Minibinder against a RelE/ParE family toxin: design notes

The target is the type II toxin-antitoxin system RelE/ParE family toxin from Citromicrobium, and the binder is an 87-residue minibinder.

Target sequence: MTDLVISEAARADLREIVDYIARDNPERAETFLDELLARITAVAEHPQAYPVRTDWPVPVRAAVHRRYLIVFREQEQRVEIARVLHSARDIPAILRDQ

Starting binder: MSEREALFEVFNKTVMAFAILMGSPHRERLRRAFLIFLRVEDDVPVREAIREFLDVLREVRAEGGLTPEQERQVDELIRELEEALRQ

In silico complex, binder last:
């Protein structure tokens, strides 16, 4: 069975997203978190359904939920969620600076 | 192990519990506890979240309806969270 880990950077990303939405709509922040977590667990069940991005500077995969990208890597029976980022951001630049 | 590393490990255990129990009628309790872990900077609110997760996990375990693998996963999480409260 594949292990799932949410990295510390991705935890901070999730906190920022939830806090941002909750400023105007606390109930939506909670349901959006449910949606993100459901997508994350689906990713962990079938990580090969999301090909490695060849257009990015690091070998990571991505799943889309609404306007966010769940950036992750898979190796040796483990899926690590590396970041959760709004799609309007400069994703390659963010990944390169890590 | 530092408190931050312990928090991070408990956080990831709560992610797993949430994933296993996504369709549970106790989802709101799990979400509230998860939000505490998501936002916490020290261990005080963490203990309350652990207690809430344990209550839900124990109720779900007692209700039945889990696969044998889910039972093992929930039992392991219960044991780990009980140990976390003893620290």
């Amino acid at each position: 069975m594949t292990d799932l880990v949410i990295s510390e950077a991705a935890r901070a990303d999730l906190r920022e997203i939830v806090d941002y939405i909750a400023r105007d709509n606390p109930e939506r922040a909670e349901t959006f978190l449910d949606e993100l977590l459901a997508r994350i667990t689906a990713v962990a069940e079938h990580p090969q359904a999301y090909p490695v991005r060849t257009d990015w500077p690091v070998p990571v995969r991505a799943a889309v939920h609404r306007r966010y990208l769940i950036v992750f890597r898979e190796q040796e029976q483990r899926v690590e969620i590396a970041r959760v980022l709004h799609s309007a951001r400069d994703i390659p630049a963010i990944l390169r600076d890590q | 192990m530092s408190e931050r590393e312990a928090l991070f490990e408990v956080f990831n255990k709560t992610v797993m519990a949430f994933a296993i129990l996504m369709g549970s009628p106790h989802r709101e309790r799990l979400r509230r506890a998860f939000l505490i872990f998501l936002r916490v900077e020290d261990d005080v609110p963490v203990r309350e979240a652990i207690r809430e997760f344990l209550d839900v996990l124990r109720e779900v375990r007692a209700e039945g309806g889990l696969t044998p693998e889910q039972e093992r996963q929930v039992d392991e999480l219960i044991r780990e969270l009980e140990e976390a409260l003893r620290q």

Both the complexes and the verdicts on binding described here come from computed structures and how favorable their interfaces looked; nothing was measured.

The first round made N12Q, in the binder's first helix. In silico, N12Q was expected to raise affinity for the target by a wide margin, so it became the parent. Asn12 had rested on the target's Val5 and hydrogen-bonded through its side chain to the backbone of Ile6, and Gln12 did both as well. The difference lay around it: the binder shifted, Phe8 moved from Ile6, Ser7 and Glu8 to Arg11, Met16 reached Ile6, and Phe34 reached Leu14. Gln carries the same amide on a longer side chain, which may have allowed the new seating.

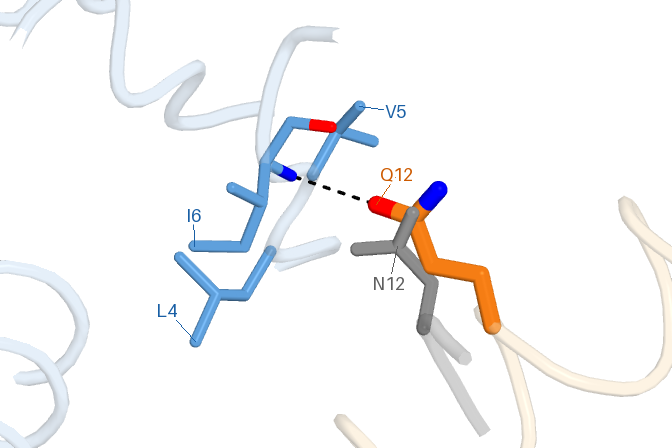
N12Q, with the old side chain in gray, the new one in orange and the target's Leu4, Val5 and Ile6 in blue. Here and below, any dashes link polar atoms that lie close in one sampled model; only those that persist from model to model count as bonds in the text.

The next round combined R31M + F37V + L38V + D42F, three changes in the second helix and one in the loop after it. Predicted binding to the target was far weaker than that of the parent, and the set was dropped. In the parent, Arg31 formed salt bridges with the target's Glu30 and Asp34, and Asp42 formed one with Arg15. Phe37 lay against Ile6 and Arg11, Leu38 against Arg11 and Leu14, and both made backbone hydrogen bonds in that area. The variant's complex was not modelled reliably enough to read new contacts. Losing two charged partners probably hurt, but the changes cannot be separated.

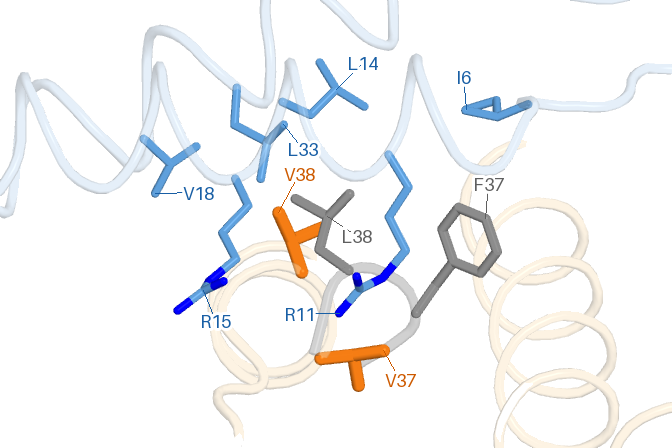
L38V and F37V, with the target's Ile6, Arg11, Leu14, Arg15, Val18 and Leu33.

M16I + R27K + L30M + F34Q followed, the first change in helix 1 and the others in helix 2. With these changes, the modelled interface with the target became much weaker, and the parent stayed. Met16 had covered the target's Leu4 and Ile6, Arg27 had lain along Asp34, Leu30 had touched Leu37, and Phe34 had sat among Leu14, Leu33 and Leu37. Again the variant had no dependable placement. A polar Gln among three leucines is a plausible part of the problem, though the round did not test it alone.

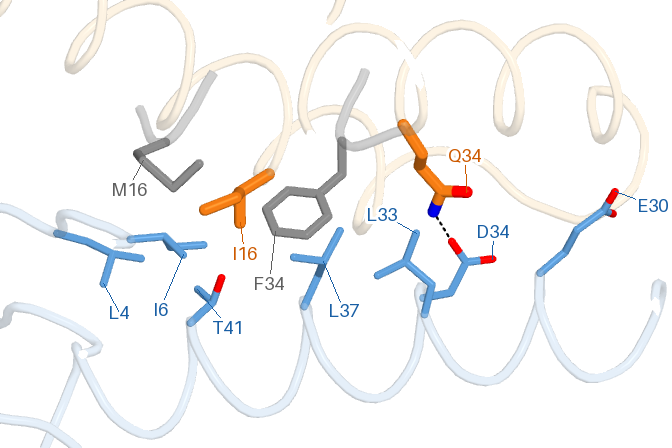
F34Q and M16I, with the target's Leu4, Ile6, Glu30, Leu33, Asp34, Leu37 and Thr41.

F8D was then tried alone, near the start of helix 1. In the F8D variant, the predicted bond with the target was much weaker than in the parent, and the change was not kept. Phe8 had rested against the target's Arg11, while Asp8 only grazed it. The binder shifted: Arg4 gained a salt bridge with Glu8 and Phe11 gained contact with Ile6 and Arg11, but Met16 lost Leu4 and Ile6, and Arg27 lost Asp34. Asp has the right charge for Arg11, yet it formed no salt bridge here, so the lost aromatic contact probably went unrepaid.

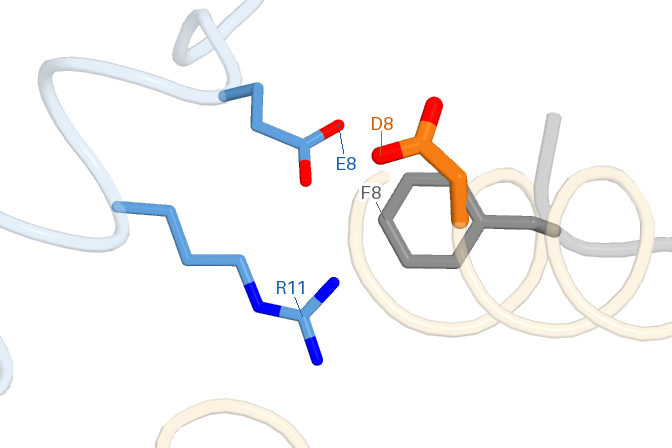
F8D, with the target's Glu8 and Arg11.

Another single change, L35F, fell in helix 2. Binding to the target was predicted to be greatly diminished by it, and Leu35 stayed. Leu35 had sat against the target's Leu33; Phe35 held no lasting contact with the target at all. The ring is larger and equally greasy, so its size, not its polarity, was probably the difficulty in this arrangement.

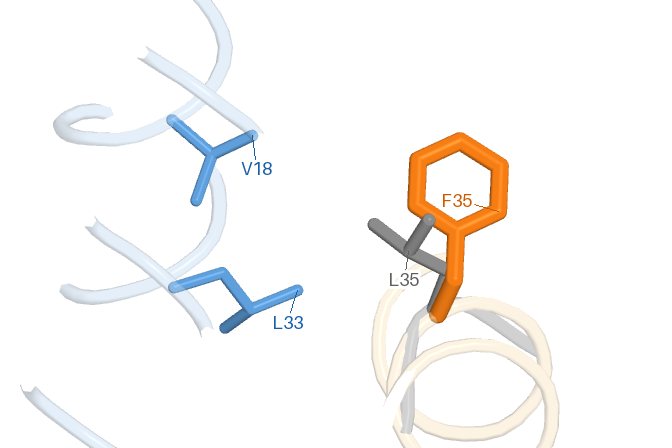
L35F, with the target's Val18 and Leu33.

Q12H + R31E + F37L + R39M came next, one change in helix 1 and three in helix 2. Upon these changes, the complex with the target was predicted to form far less readily, and none was carried forward. Gln12 had held Val5 and the backbone of Ile6, Arg31 had paired with Glu30 and Asp34, Phe37 had covered Ile6 and Arg11, and Arg39 had formed a salt bridge with Asp19. No trustworthy complex was obtained for the variant. R31E would set an acid facing two target acids, a likely source of repulsion, though three other changes came with it.

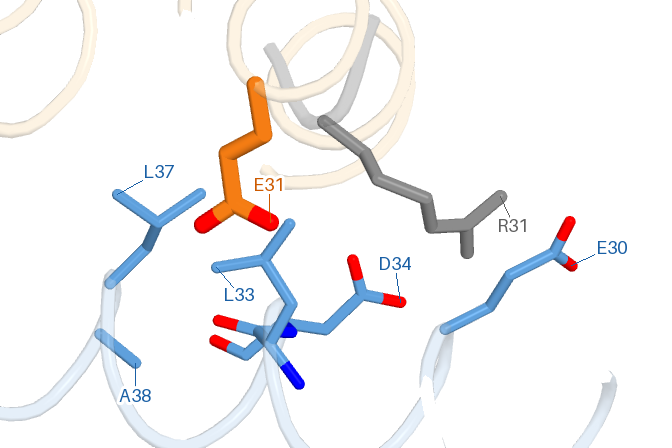
R31E, the variant laid onto the earlier design's pose, with the target's Glu30, Leu33, Asp34, Leu37 and Ala38.

The following round made Q12Y + F34G + L38M + V40A, spread over both helices and the loop. In silico, this set was expected to lower affinity for the target severely, and the parent was retained. Phe34 had filled the space beside the target's Leu14, Leu33 and Leu37, Leu38 had lain on Arg11 and Leu14, and the backbone of Val40 had hydrogen-bonded to Arg11. The variant's placement was too uncertain to show what replaced them. Gly has no side chain to offer the leucines, which may have contributed.

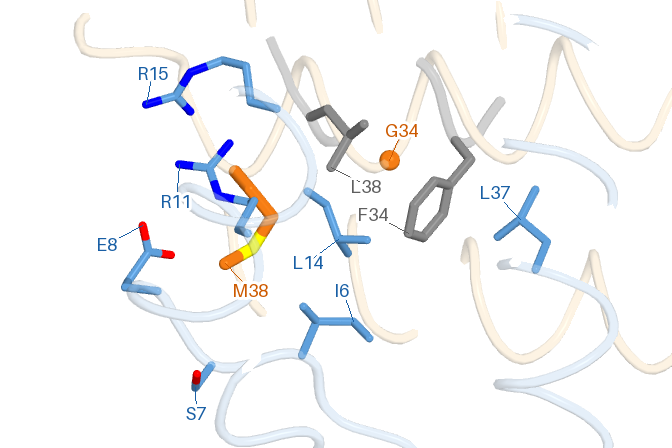
L38M and F34G, the variant laid onto the earlier design's pose, with the target's Ile6, Ser7, Glu8, Arg11, Leu14, Arg15 and Leu37.

F8D + A19R + L35F + E41K brought back two changes already tried alone, with a new one in helix 1 and another in the loop. Predicted binding to the target was stronger than that of the parent, and all four changes were carried forward. Ala19 had just touched Thr41; Arg19 lay against Met1, Leu4 and Thr41, hydrogen-bonded to the backbone of Thr2 and formed a salt bridge with Glu45. Asp8 now paired with Arg11, and Phe35 spread over Val18, Ala29, Glu30 and Leu33. Lys41 made only slight contact with Arg15. The binder had shifted again, with Arg4 now paired with Glu8. Arg19's charge suits Glu45, but no single change can be given the credit.

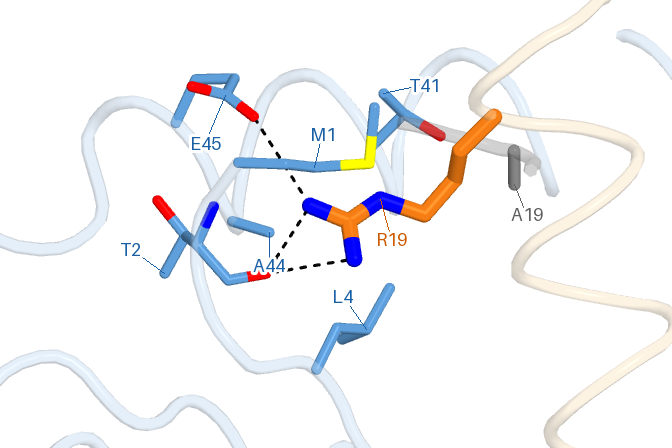
A19R, with the target's Met1, Thr2, Leu4, Thr41, Ala44 and Glu45.

On this new parent, R4S + R19M + M22L + V40G was tried, three changes in helix 1 and one in the loop. With these changes, the modelled interface with the target became much weaker, and the set was discarded. Ser4 hardly met Glu8, where Arg4 had formed a salt bridge. Met19 kept Leu4 and Thr41 but lost Met1, the hydrogen bond to Thr2 and the salt bridge with Glu45. Leu22 lost Ala38, and Gly40 lost the backbone hydrogen bond to Arg15. Removing two positive charges that faced target acids is the likeliest cost.

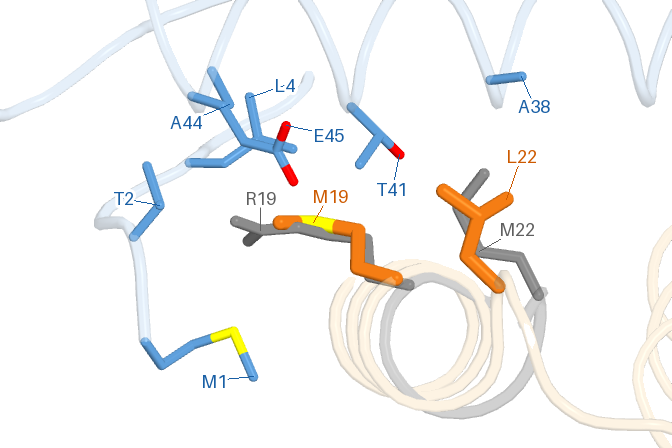
R19M and M22L, with the target's Met1, Thr2, Leu4, Ala38, Thr41, Ala44 and Glu45.

F34Y, in helix 2, added a single hydroxyl. In the F34Y variant, the predicted bond with the target was weaker than in the parent, so Phe34 stayed. Tyr34 kept Leu33 and Leu37 and gained a hydrogen bond to Asp34. Phe18 also gained Ala38 and Arg31 gained Thr31, while Val40 lost its backbone hydrogen bond to Arg15. On contacts alone this looks like a fair trade, so they do not really explain the result; a polar group beside leucines may carry a cost they do not show.

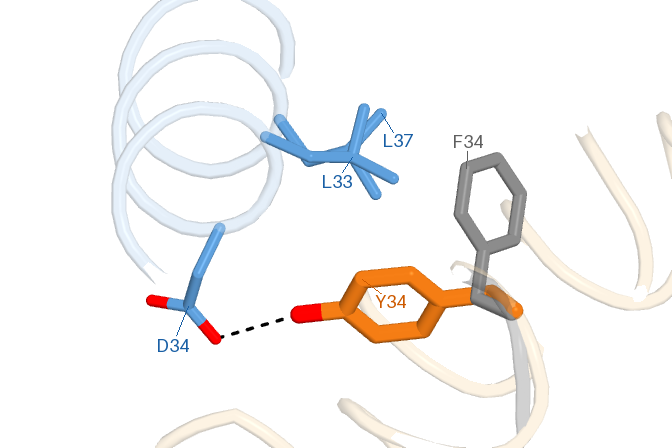
F34Y, with the target's Leu33, Asp34 and Leu37.

F11W + F18Y + R31N + L38I changed two positions in each helix. Binding to the target was predicted to be greatly diminished by the set, and the parent stood. Trp11 kept Ile6 and Arg11, and Tyr18 kept Leu37 while hydrogen-bonding to Asp34. Asn31 hydrogen-bonded to the backbone of Glu30 and Asp34 but gave up the salt bridge with Asp34. Ile38 kept Leu14, Arg15 and Leu33 but lost Val18, and Arg19 lost Thr41. Neutral Asn cannot replace Arg's charge beside these acids, a probable but unisolated weakness.

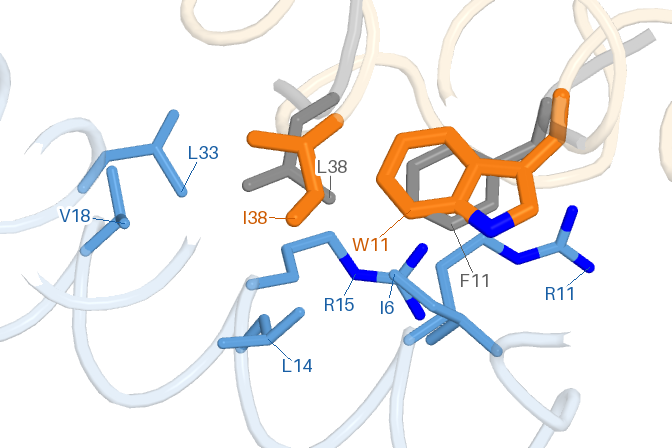
L38I and F11W, with the target's Ile6, Arg11, Leu14, Arg15, Val18 and Leu33.

M22R placed a positive charge in helix 1. Upon M22R, the complex with the target was predicted to form far less readily, and Met22 was kept. Met22 had rested on Ala38 and Thr41; Arg22 hydrogen-bonded to Thr41 and formed a salt bridge with Glu45. Arg19, however, lost its own salt bridge with Glu45, Asp8 lost Arg11, and Arg32 lost contact with Glu30. Leu7 and the backbone of Phe37 gained Arg11. The new Arg seems to have competed with Arg19 for the same acid.

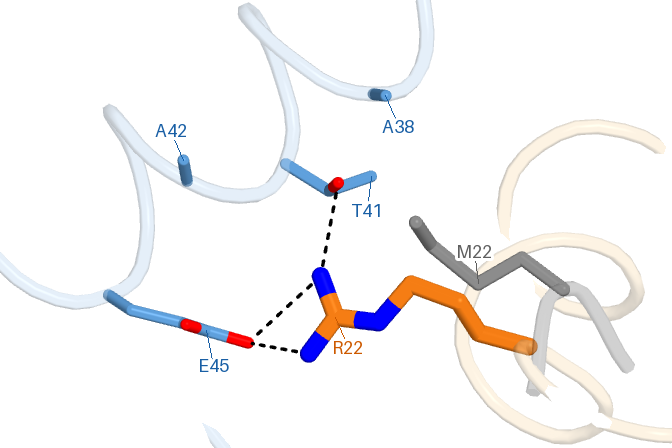
M22R, with the target's Ala38, Thr41, Ala42 and Glu45.

R4M + Q12M + F18W + M22F, all in helix 1, came next. In silico, the set was expected to lower affinity for the target severely, and it went no further. Met4 brushed Arg11 and lost the salt bridge with Glu8. Met12 covered Val5 and Ile6 without the hydrogen bond, Trp18 kept Leu37 but lost Asp34, and Phe22 found no stable partner. Elsewhere, Lys41 paired with Asp19, but Arg31 lost its salt bridge with Asp34. Met can replace neither Arg's charge nor Gln's hydrogen bond, which may explain part of the loss.

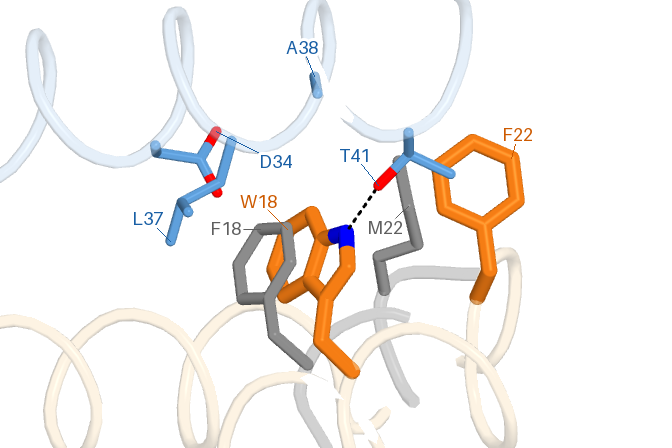
F18W and M22F, with the target's Asp34, Leu37, Ala38 and Thr41.

M22L tested a smaller change at position 22. Predicted binding to the target was weaker than that of the parent, and Met22 remained. Leu22 still touched Thr41 but no longer Ala38, and Arg19 lost its salt bridge with Glu45. Leu is greasy too, but shorter and branched, so it probably filled this spot less well.

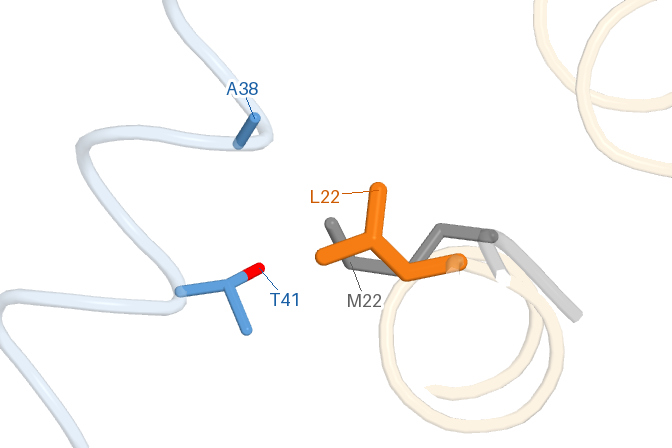
M22L, with the target's Ala38 and Thr41.

R4A + D8F + R19A + F35L made three changes in helix 1 and one in helix 2. With these changes, the modelled interface with the target became much weaker, and the parent was unchanged. Ala4 lost Glu8, Phe8 moved onto Ser7 and Glu8, Ala19 only skimmed Thr41, and Leu35 kept Leu33 but lost Val18, Ala29 and Glu30. Val15 gained Leu4, and Leu38 gained Arg11. Three salt bridges went at once, with Glu8, Arg11 and Glu45, which probably outweighed those gains.

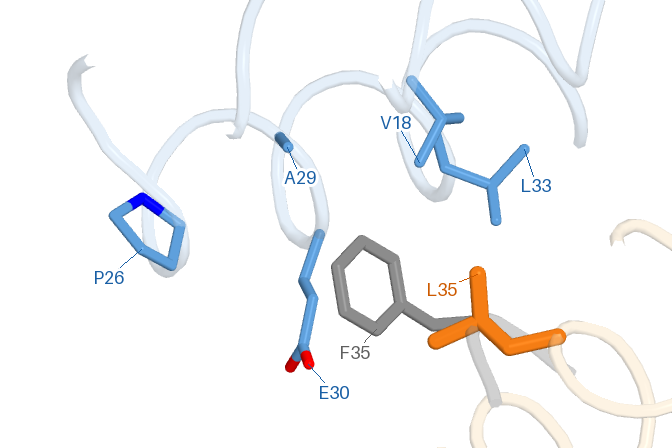
F35L, with the target's Val18, Pro26, Ala29, Glu30 and Leu33.

D8F + Q12N + R19A + F35L returned four positions to their starting residues, leaving Lys41 as the only difference from the starting design. In this variant, the predicted bond with the target was weaker than in the parent, and the set was rejected. Phe8 lay on Ser7, Glu8 and Arg11, and Asn12 kept both contacts of Gln12. Ala19 kept only Thr41, and Leu35 kept Glu30 and Leu33. The lost salt bridges with Arg11 and Glu45 fit the drop, though the round does not rank the four changes.

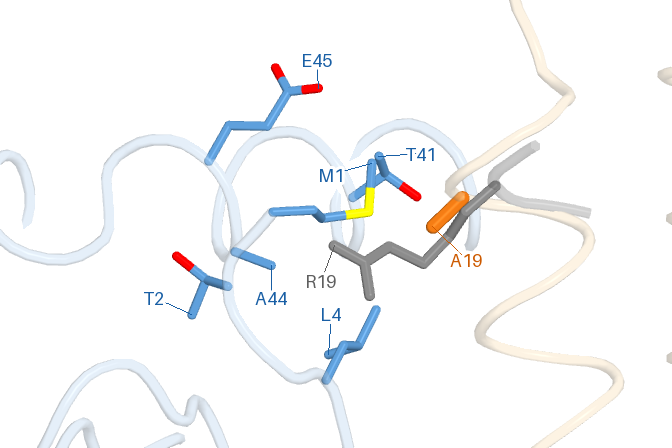
R19A, with the target's Met1, Thr2, Leu4, Thr41, Ala44 and Glu45.

R4A + F18Y + F35Y + R39L changed two residues in each helix. Binding to the target was predicted to be greatly diminished by the set, and nothing was adopted. Tyr35 kept every contact of Phe35, and Tyr18 held Leu37 and hydrogen-bonded to Asp34. Ala4, however, lost Glu8, and Leu39 met Arg15, Val18 and Asp19 only lightly, without Arg39's salt bridge to Asp19. Asp8 also lost Arg11. Neutral residues opposite two target acids are the likelier fault.

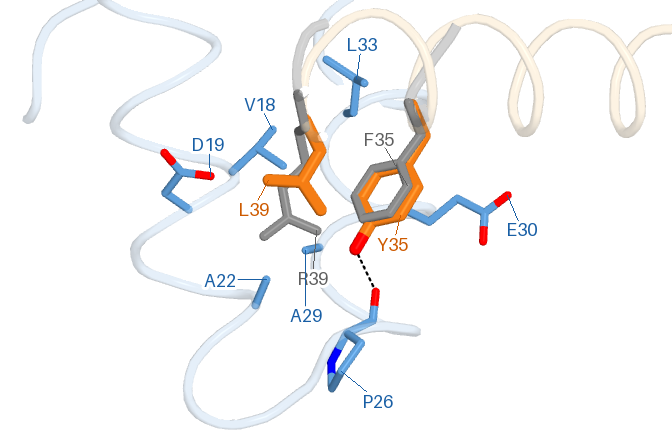
F35Y and R39L, with the target's Val18, Asp19, Ala22, Pro26, Ala29, Glu30 and Leu33.

F11M + F18L + R27Q + F34Y again touched both helices. Upon these changes, the complex with the target was predicted to form far less readily, and the parent held. Met11 kept Arg11 but lost Ile6, Leu18 and Gln27 did little more than meet Thr41, and Tyr34 kept only Leu37. Arg27's salt bridge with Asp34 was gone, and Met22 lost Ala38. Fewer aromatic rings and one less positive charge probably both counted.

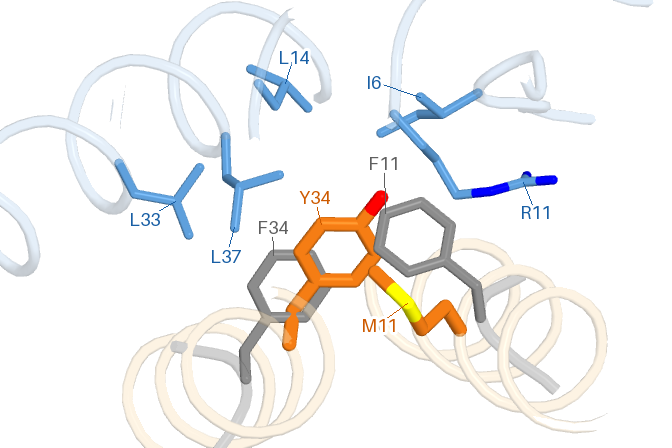
F34Y and F11M, with the target's Ile6, Arg11, Leu14, Leu33 and Leu37.

L7E + D8E + F18N + V40L made three changes in helix 1 and one in the loop. In silico, the set was expected to lower affinity for the target severely, so it was not kept. The binder's Glu7 and Glu8 both formed salt bridges with Arg11, but its Glu8 also came close to the target's Glu8, a like charge. Asn18 kept Leu37 and lost Asp34, and Leu40 lost the backbone hydrogen bond to Arg15. Crowding acids near the target's Glu8 may have offset the extra pairing.

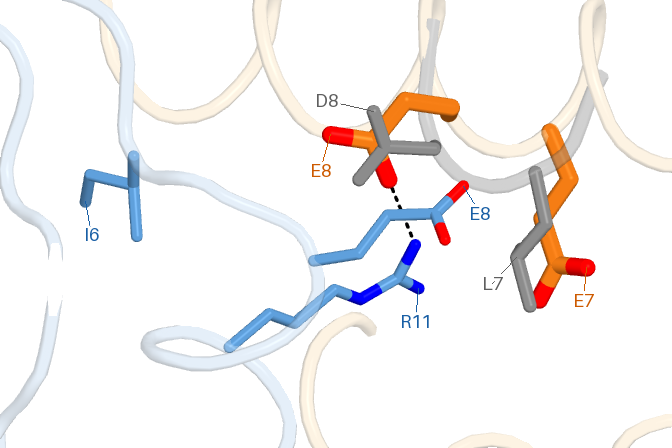
D8E and L7E, with the target's Ile6, Glu8 and Arg11.

The best design overall was therefore the one from the F8D + A19R + L35F + E41K round, built on N12Q. It was predicted to bind far more strongly than the starting design.

Final binder: MSEREALDEVFQKTVMAFRILMGSPHRERLRRAFFIFLRVKDDVPVREAIREFLDVLREVRAEGGLTPEQERQVDELIRELEEALRQ

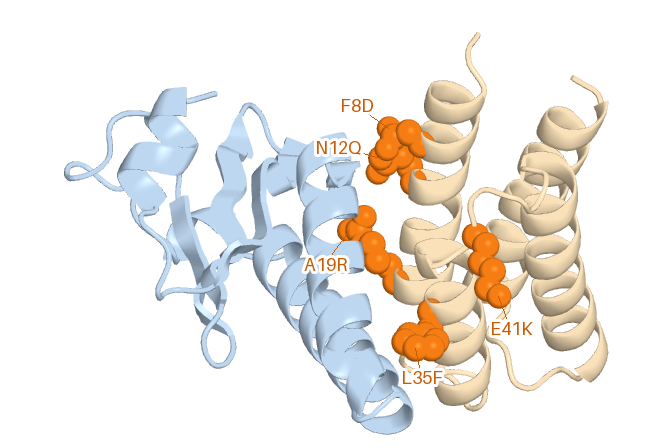
The whole final complex, target in pale blue and binder in pale orange, with side chains that differ from the start shown as orange spheres.

What this target wants, as far as the predictions show, is a greasy strip framed by matched charges. They favor Phe at position 34, against Leu33 and Leu37, where even Tyr alone was weaker, and Met at 22, where Leu and Arg each fell short alone. Phe11, Phe18 and Leu38 also belong to this strip; their replacements all came in losing sets, so their individual weight is unproven. Phe35 depends on its setting: it failed alone but made broad contact in the final arrangement.

Around the strip, the target's acids call for positive side chains: Arg4 for Glu8, Arg19 for Glu45, Arg27 and Arg31 for Asp34, Arg32 for Glu30, and Arg39 for Asp19. The support is consistent but mostly comes from combined changes. The target's Arg11 suits an acid at position 8, though Asp there did not help by itself. Gln at 12 was favored over Asn, and the backbone at 40 is best left free to hydrogen-bond to Arg15. Lys41 was carried along without its value being isolated.

The predictions advise against neutral or acidic residues facing the target's acids, a second Arg competing for Glu45, extra acids near Glu8, and polar groups among the leucines. They also suggest judging a change in its context, since two that failed alone were part of the best design.